# Tuning an antibody Fv against an acidic helical surface

A phenylalanine beside a long stretch of acidic helix was the landmark of this site on the MazG nucleotide pyrophosphohydrolase domain-containing protein of Erysipelothrix urinaevulpis. The binder was an antibody Fv. All structures and binding outcomes described here were predicted by computation, and none was measured.

Target sequence, possibly a single domain: MMNNTIEIIQSMREKFGWDQTDSIPFLIDALHEEVLELKESLNEFDQAFQDELADVLMYAISIAIDKGYDIEKIIYEKAKKVEKREY

Starting Fv: VH: EVQLQQSGPELVQPGASVKISCKTSGYDFTEYIMHWVKQSHGKSLEWIGGIANSNGGTSYKQSFKDKATLTVDKSSSTAYMELNSLTSEDSAVYYCATKRRGYWGQGTLVTVSA VL: DILLTQSPAILSVSPGERVSFSCRASQSVGHKLHWFQQRINGSPRLLIEYATRLASGIPSRFSGSGSGTDFTLTINSVESEDIADYYCQQTELYPLTFGSGTKLEIK

Folding the sequences together gives this model.
């Protein structure tokens, strides 16, 4: 499922030349704008909220792709760290 | 009370460059991306690119990548677009605009004449 | 690039009539479709954001509907001040794109 999502995002970015012109600093501010839109969509109907959430995820994933991160690996490793507790 | 005030019209020769300013007031400059849009005579609007006002990060439409250069000056809340190597194809009205809230400048006419 | 096709190119109506503008996207833009008015010698003015949300200060005779690929801007009762070009814009994907516009004429 995650691989299909990554492939869809990569295909769209390549098709439109987006991955060649966007900088990571720009993507971070675009992500920030989408978080603001997501917050505002709480008072809208559910499809609007879903659309904004998808945009947030697409920008975050795009940043990870541009950094060369293995998205599933970084999420897994972070989740394992959160699960560990020391007394 | 939101204003995007653009610099005045430009009449320039082919091969020259022009730098258009967009001074903003009435909102937090650093929380918006500034977009630039071209409107050719009798034609639709065309997105040129955008710049993150907080950090100067840019995104360009591929066809404008070598034509336009976007910059910002946070201290003056001003965004800039420089167009280089001007030809008659570049004669147009150019706008600065925000995506959120749809704020637009008044436009800057650029005329490239021989 | 997401192509936005506006139809018709020109609408000619009498004052007080109801008019509708069409915008079709080449792929789904969800709700990220916005409508602008541009009067002669003016800059674009936001009318409707996110397909249906009336922008601040815009008269209630304007409304928007649709989602995905098919969108409509409606003026319930046209007034002479509504003479302008009307554009749709999508903000779902970069590059941001605009429709070619529909000119509203009043008879």
């Amino acid at each position: 499922m995650m691989n299909n999502t990554i492939e869809i995002i990569q295909s769209m970015r390549e098709k439109f030349g987006w991955d060649q012109t966007d900088s990571i600093p720009f993507l971070i501010d675009a992500l920030h704008e989408e978080v603001l839109e997501l917050k505002e969509s709480l008072n809208e109907f559910d499809q609007a909220f879903q659309d904004e959430l998808a945009d947030v995820l697409m920008y975050a994933i795009s940043i990870a792709i541009d950094k060369g991160y293995d998205i599933e690996k970084i999420i897994y490793e972070k989740a394992k760290k959160v699960e560990k507790r020391e007394y | 009370e939101v204003q995007l005030q653009q610099s005045g019209p430009e009449l320039v020769q082919p091969g020259a460059s022009v730098k258009i300013s967009c001074k903003t007031s009435g909102y937090d400059f650093t929380e918006y991306i500034m977009h630039w849009v071209k409107q050719s005579h009798g034609k639709s609007l065309e997105w040129i690119g955008g710049i993150a006002n907080s950090n100067g990060g840019t995104s360009y439409k591929q066809s404008f990548k070598d034509k336009a250069t976007l910059t910002v000056d946070k201290s003056s809340s001003t965004a800039y677009m420089e167009l280089n190597s001007l030809t008659s194809e570049d004669s147009a009205v150019y706008y600065c605009a925000t995506k959120r809230r749809g704020y637009w400048g008044q436009g800057t006419l650029v005329t490239v004449s021989a | 690039d997401i192509l936005l096709t506006q139809s018709p190119a020109i609408l000619s109506v009498s004052p007080g009539e109801r008019v509708s503008f069409s915008c079709r996207a080449s792929q789904s833009v969800g709700h990220k479709l916005h409508w602008f008015q541009q009067r002669i010698n003016g800059s674009p003015r936001l009318l409707i954001e996110y397909a249906t949300r009336l922008a601040s200060g815009i008269p209630s005779r304007f409304s928007g509907s649709g989602s995905g690929t098919d969108f409509t801007l409606t003026i319930n009762s046209v007034e002479s001040e509504d003479i302008a070009d009307y554009y749709c814009q999508q903000t779902e994907l970069y590059p941001l794109t605009f429709g070619s516009g529909t000119k509203l004429e009043i008879k």

Heavy and light chain residues carry the prefixes H: and L:, target residues carry none, and numbering is sequential along each chain.

In the starting model, that phenylalanine, F26, lay against H:I33, H:S59 and L:Y94. CDR-H2 hydrogen-bonded to D22, S23, P25 and D29, while H:K99, H:R100, H:R101, L:K32 and L:R53 formed salt bridges along the acidic face. Each mutant was compared with the parent sequence, meaning the best design up to that point.

## 1. H:Y32L + L:G30R

H:Y32 in CDR-H1 grazed E33, and L:G30 in CDR-L1 lay at the edge of D51. The pair was computed to be unfavorable and was discarded. No reliable binding pose emerged, so contacts could not explain the result. Arginine complements an acidic surface in charge, but it may not have fitted in the place of a glycine.

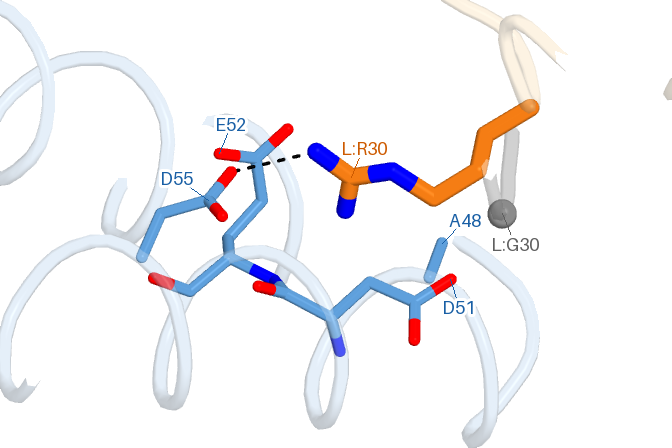
L:G30R near A48, D51, E52 and D55, with the old side chain gray, the new one orange and target residues blue. Dashes in these pictures mark polar contacts in a single prediction; the discussion ignores those that don't recur across predictions.

## 2. L:R53A + L:Y94V

L:R53 in CDR-L2 formed a salt bridge with E44, and L:Y94 in CDR-L3 rested on F26. A large predicted loss followed, and the Fv could not be placed with confidence. Removing a charge pair and an aromatic contact together was a plausible cause, though their shares were unknown.

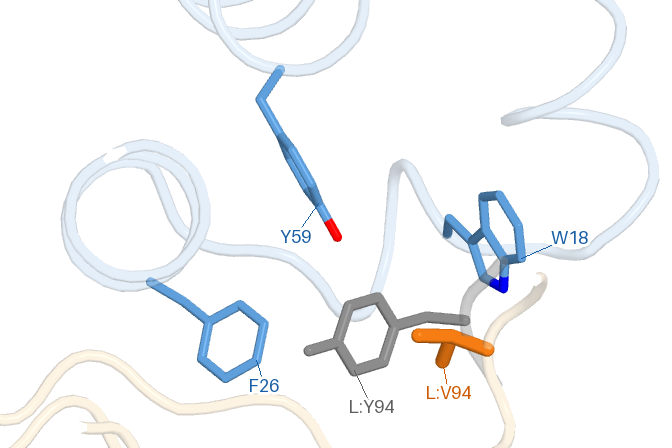
L:Y94V with W18, F26 and Y59.

## 3. L:P95I

L:P95 in CDR-L3 only brushed F16. This substitution was expected to enhance affinity, and the mutant became the parent sequence. Isoleucine packed against W18, whose broad indole ring suits a branched hydrocarbon. H:A52 also gained contact with F26, and H:Y60 and H:K65 with T21, although H:K99 lost its salt bridge to E33. Better nonpolar packing was the likely benefit.

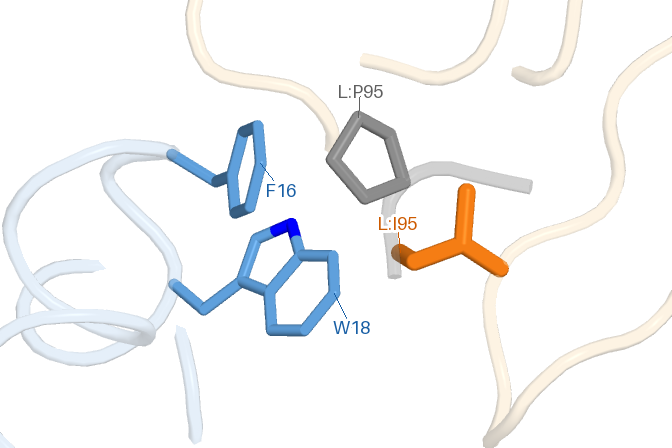
L:P95I beside F16 and W18.

## 4. L:Y50H + L:I95M

L:Y50 in CDR-L2 hydrogen-bonded to E37, and L:I95 lay on W18. Predicted affinity was essentially unchanged, so the parent sequence stayed. Histidine preserved the hydrogen bond, while methionine covered W18 and reached F16. Each replacement apparently did much the same job as its predecessor.

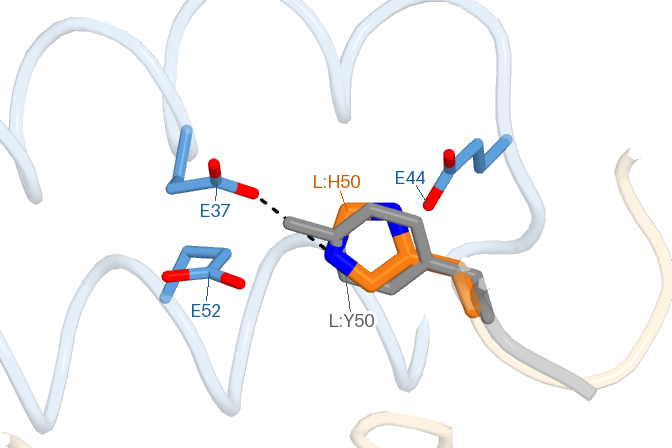
L:Y50H among E37, E44 and E52.

## 5. L:L93Q + L:I95P

L:L93 in CDR-L3 packed against M12, W18, D55 and Y59, and L:I95 against W18. The combination was expected to reduce affinity and was dropped. Glutamine retained only W18, which proline scarcely reached. The reversion undid an established predicted gain, so the cost of glutamine itself remained uncertain.

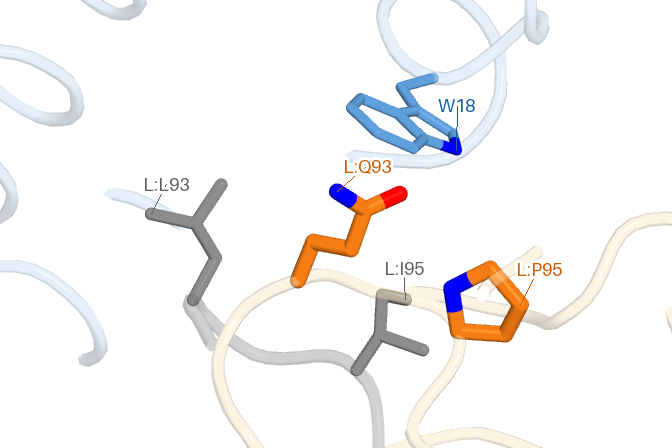
L:L93Q + L:I95P near W18, with the old binder laid onto the new pose.

## 6. H:N55I + L:R53L

H:N55 in CDR-H2 packed on P25 and hydrogen-bonded to its backbone and to D29, while L:R53 paired with E44. The mutant showed a predicted loss and was set aside. Isoleucine still lay on P25, and leucine just skimmed E44. Neither hydrocarbon side chain could replace the polar interactions, which probably explained the decline.

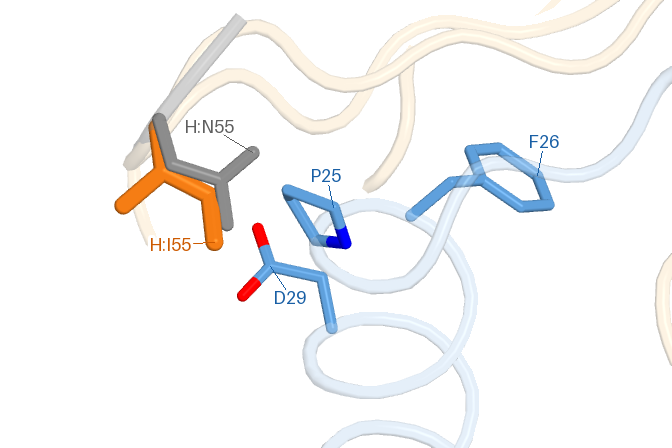
H:N55I with P25, F26 and D29.

## 7. L:Y50G

L:Y50 donated a hydrogen bond to E37. Removing its side chain was computed to be about neutral, and the parent sequence was kept. Glycine made no lasting contact with the target, which suggested that the bond had contributed little. Water can often replace a hydrogen bond partner at small cost.

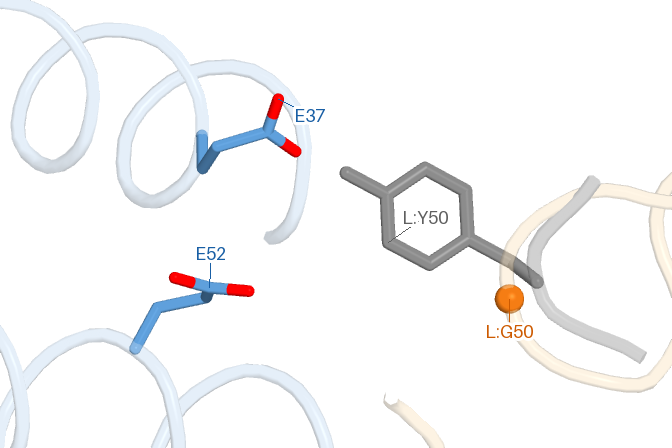
L:Y50G near E37 and E52.

## 8. H:R100K + L:R53L

H:R100 in CDR-H3 lay along E33, L36 and E37 and formed salt bridges with E37 and E40. L:R53 paired with E44. These substitutions were computed to be unfavorable and were not retained. Lysine kept only the bridge to E40, and leucine packed on E44 without a compensating charge. Arginine's broad guanidinium group may have spanned neighboring carboxylates better than lysine could, but L:R53L confounded the comparison.

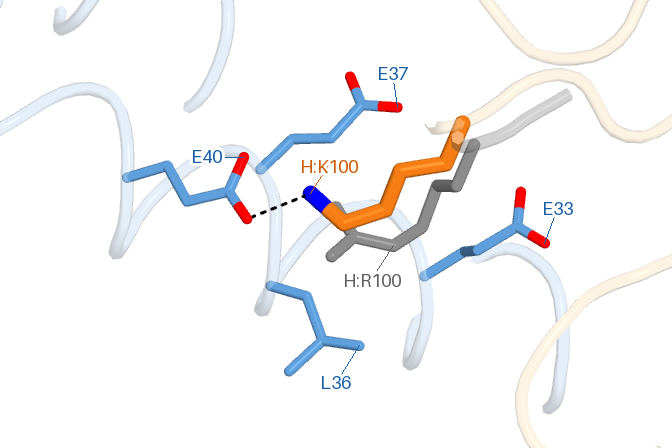
H:R100K facing E33, L36, E37 and E40.

## 9. L:L93F + L:Y94H

L:L93 contacted M12, W18, D55 and Y59. L:Y94 packed among W18, D22, F26 and Y59, hydrogen-bonding to D22 and, through its backbone, to Y59. There was no appreciable predicted change, and the parent sequence stood. Phenylalanine added M58 to leucine's contacts, while histidine added a hydrogen bond to Y59 but left W18. Heavy chain packing on T21 also disappeared, so the changes may have offset one another.

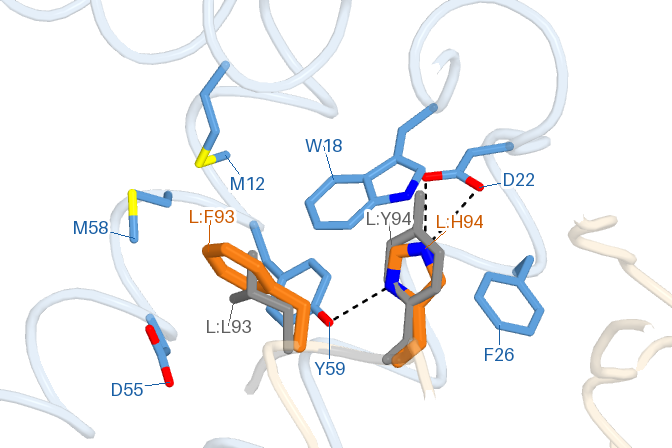
L:L93F + L:Y94H amid M12, W18, D22, F26, D55, M58 and Y59.

## 10. L:E92Q + L:L93Y

L:E92 in CDR-L3 sat close to the like-charged D55, and L:L93 lay against M12, W18, D55 and Y59. The result was a predicted gain, and both substitutions entered the parent sequence. Glutamine removed the charge conflict while making little contact. Tyrosine packed on W18 and Y59 and hydrogen-bonded to S62, with its backbone bonding to Y59. L:H31 also gained hydrogen bonds to D51 and E52. Relieved repulsion and a ring with a polar tip could each have helped.

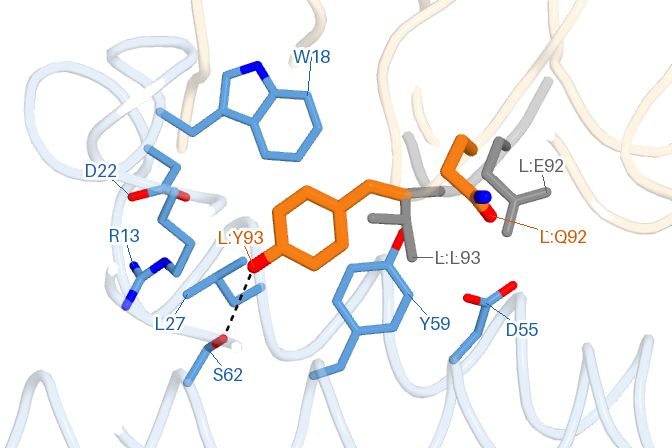
L:E92Q + L:L93Y with R13, W18, D22, L27, D55, Y59 and S62.

## 11. H:E31Q + H:R100N

H:E31 in CDR-H1 hydrogen-bonded to the target's H32, and H:R100 bridged E37 and E40. This mutant was expected to reduce affinity and was abandoned. Glutamine maintained the bond to H32, whereas the short, neutral asparagine had no stable target contact. L:R53 also lost salt bridges to E37 and E40. Weaker charge pairing seemed the likeliest cause.

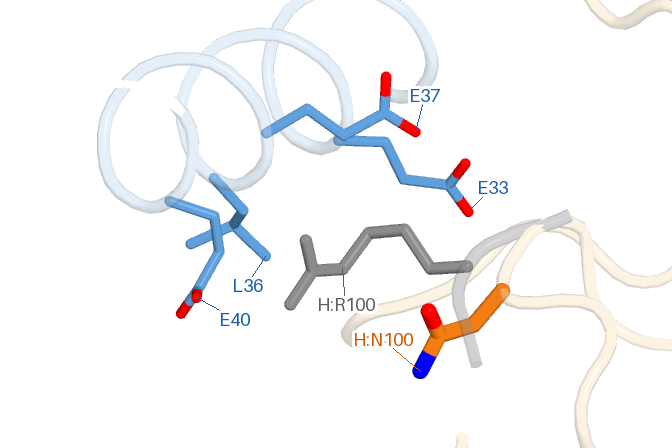
H:R100N opposite E33, L36, E37 and E40.

## 12. H:G50Y + H:N55Q

In CDR-H2, H:G50 lightly touched F26, and H:N55 packed on P25 and bonded to its backbone. The pair was computed to be strongly unfavorable and was rejected. Without a dependable pose, the cause was conjectural: tyrosine may have crowded F26, or glutamine may have been too long for the backbone hydrogen bond.

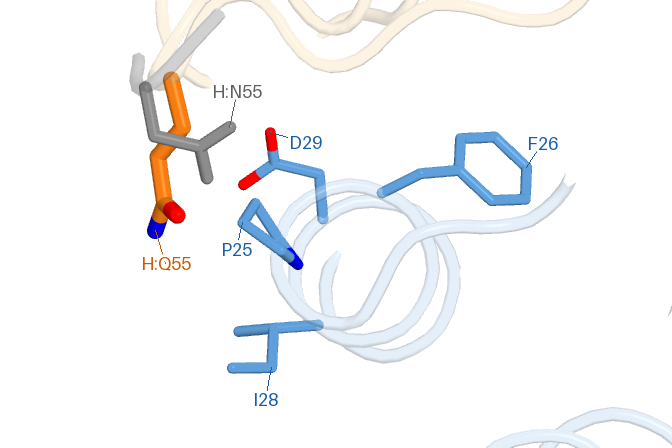
H:N55Q near P25, F26, I28 and D29.

## 13. H:I51V

H:I51 in CDR-H2 made only glancing contact with F26. Shortening it left predicted affinity about level, and the parent sequence was retained. Valine was equally peripheral. The L:R53 bridges to E37 and E40 vanished here too, suggesting that those particular pairings mattered little.

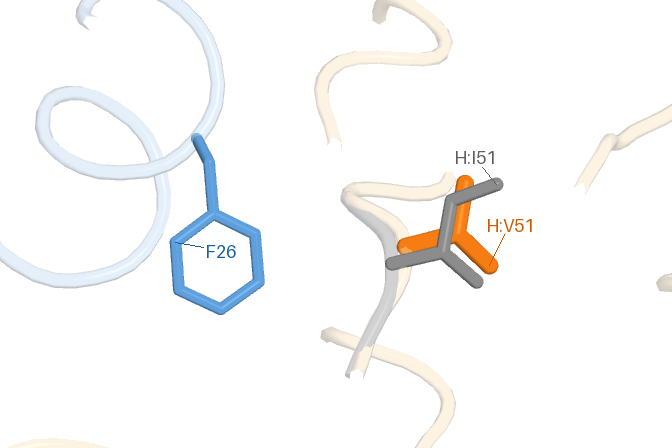
H:I51V beside F26.

## 14. H:G57D + H:R100Y

H:G57 in CDR-H2 skirted S23, P25 and F26, while H:R100 paired with E37 and E40. A predicted loss ruled this mutant out. Aspartate hydrogen-bonded to S23 and packed on P25, but H:T58 lost a backbone hydrogen bond to S23. Tyrosine lay on L36 and E37 and hydrogen-bonded to E40. Both substitutions made the Fv more negative, which probably suited this acidic target poorly.

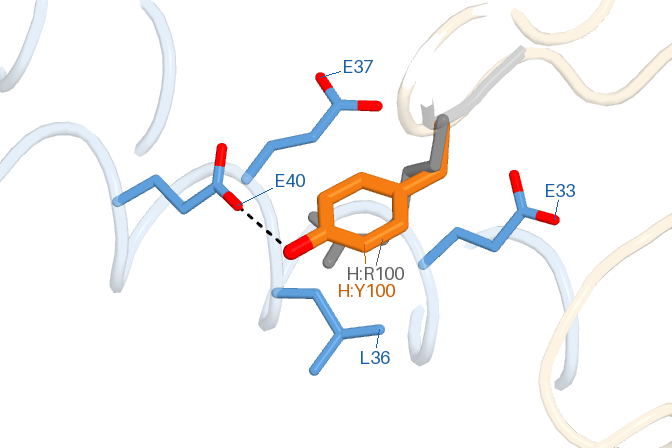
H:R100Y against E33, L36, E37 and E40.

## 15. H:R100V + L:Y93V

H:R100 bridged E37 and E40, and L:Y93 packed on W18 and Y59 and bonded to Y59 and S62. The double substitution was computed to be unfavorable and was not kept. H:V100 touched only E33, and L:V93 packed on F16 and W18, without Y59 or S62. H:K99 picked up salt bridges to E33 and E37, but these apparently could not make up for the lost contacts.

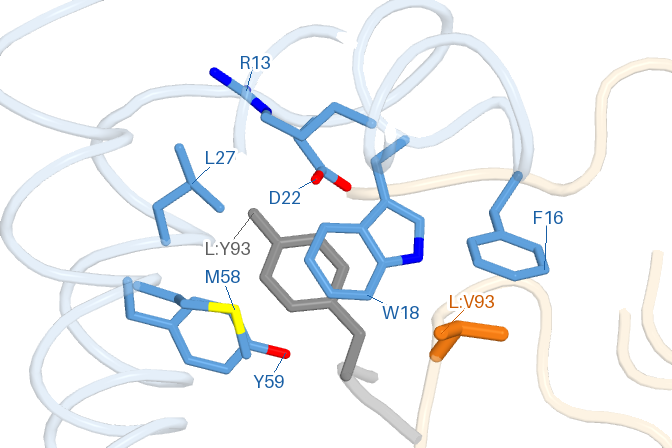
L:Y93V with R13, F16, W18, D22, L27, M58 and Y59.

## 16. H:E31S + L:Y93E

H:E31 hydrogen-bonded to the target's H32, and L:Y93 lay against W18 and Y59. The mutant was expected to reduce affinity sharply and was discarded. No trustworthy pose was obtained. A carboxylate among aromatic rings and near D22 and D55 was a reasonable suspect, though H:E31S could not be cleared.

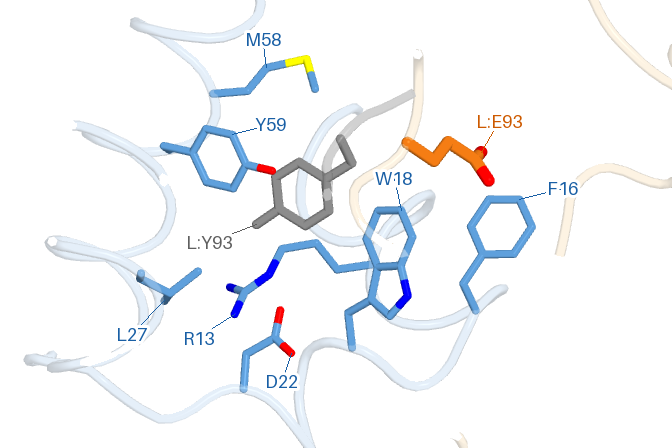
L:Y93E with R13, F16, W18, D22, L27, M58 and Y59.

## 17. H:Y32L + L:Y94H

H:Y32 grazed E33. L:Y94 packed on D22, F26, L27 and Y59, hydrogen-bonding to D22 and, through its backbone, to Y59. The pair was computed to be favorable and was carried forward. Leucine made no persistent contact. Histidine kept the hydrogen bonds and the packing on F26 and Y59, and added a further bond to Y59, while neighboring L:Y93 gained bonds to R13 and D22.

This polar network may have supplied the predicted gain. However, neither substitution was tested alone, and each had appeared earlier with a different partner without benefit.

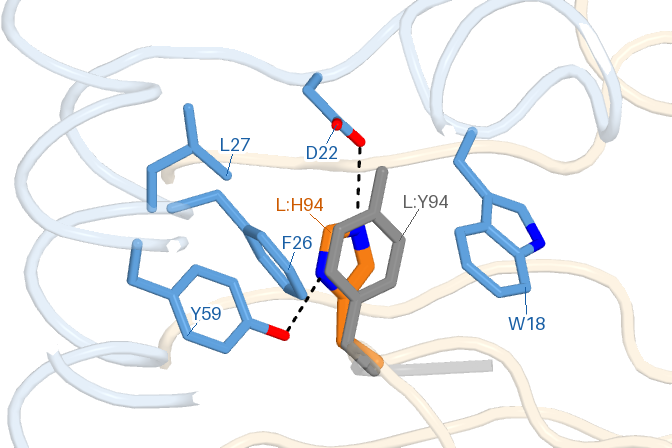
L:Y94H among W18, D22, F26, L27 and Y59.

## What the predictions favored

Mutant 17 was the best design overall, carrying H:Y32L + L:E92Q + L:L93Y + L:Y94H + L:P95I. It showed a large predicted gain over the start, although its modelled interface was only moderately confident.

Final Fv: VH: EVQLQQSGPELVQPGASVKISCKTSGYDFTELIMHWVKQSHGKSLEWIGGIANSNGGTSYKQSFKDKATLTVDKSSSTAYMELNSLTSEDSAVYYCATKRRGYWGQGTLVTVSA VL: DILLTQSPAILSVSPGERVSFSCRASQSVGHKLHWFQQRINGSPRLLIEYATRLASGIPSRFSGSGSGTDFTLTINSVESEDIADYYCQQTQYHILTFGSGTKLEIK

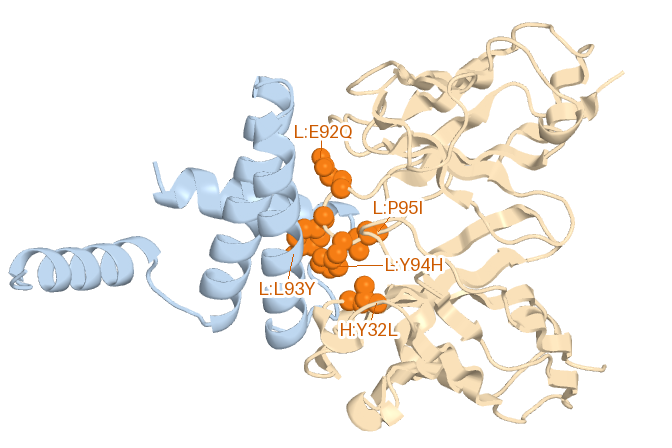
The final complex, with the target pale blue, the binder pale orange and side chains that differ from the start as orange spheres.

Around W18, F26 and Y59, the predictions favored nonpolar packing combined with hydrogen bonds. That meant a hydrophobic side chain on W18 at L:95, polar rings at L:93 and L:94, and a neutral L:92 beside D55. Only L:P95I earned a predicted gain in isolation.

Along the acidic face, they favored retaining positive charge, especially H:R100 opposite E37 and E40 and L:R53 opposite E44. Every mutant that replaced either fared worse, although each carried another substitution. H:K99, H:R101 and L:K32 also formed salt bridges but were never varied. Near P25 and D29, the models favored the original CDR-H2, with compact polar residues such as H:N55, while L:Y50 and H:I51 tolerated change.

The features to avoid, on the evidence of these paired mutants, were new acidic residues, valine at L:93 or L:94, and larger side chains in place of the glycines at the interface.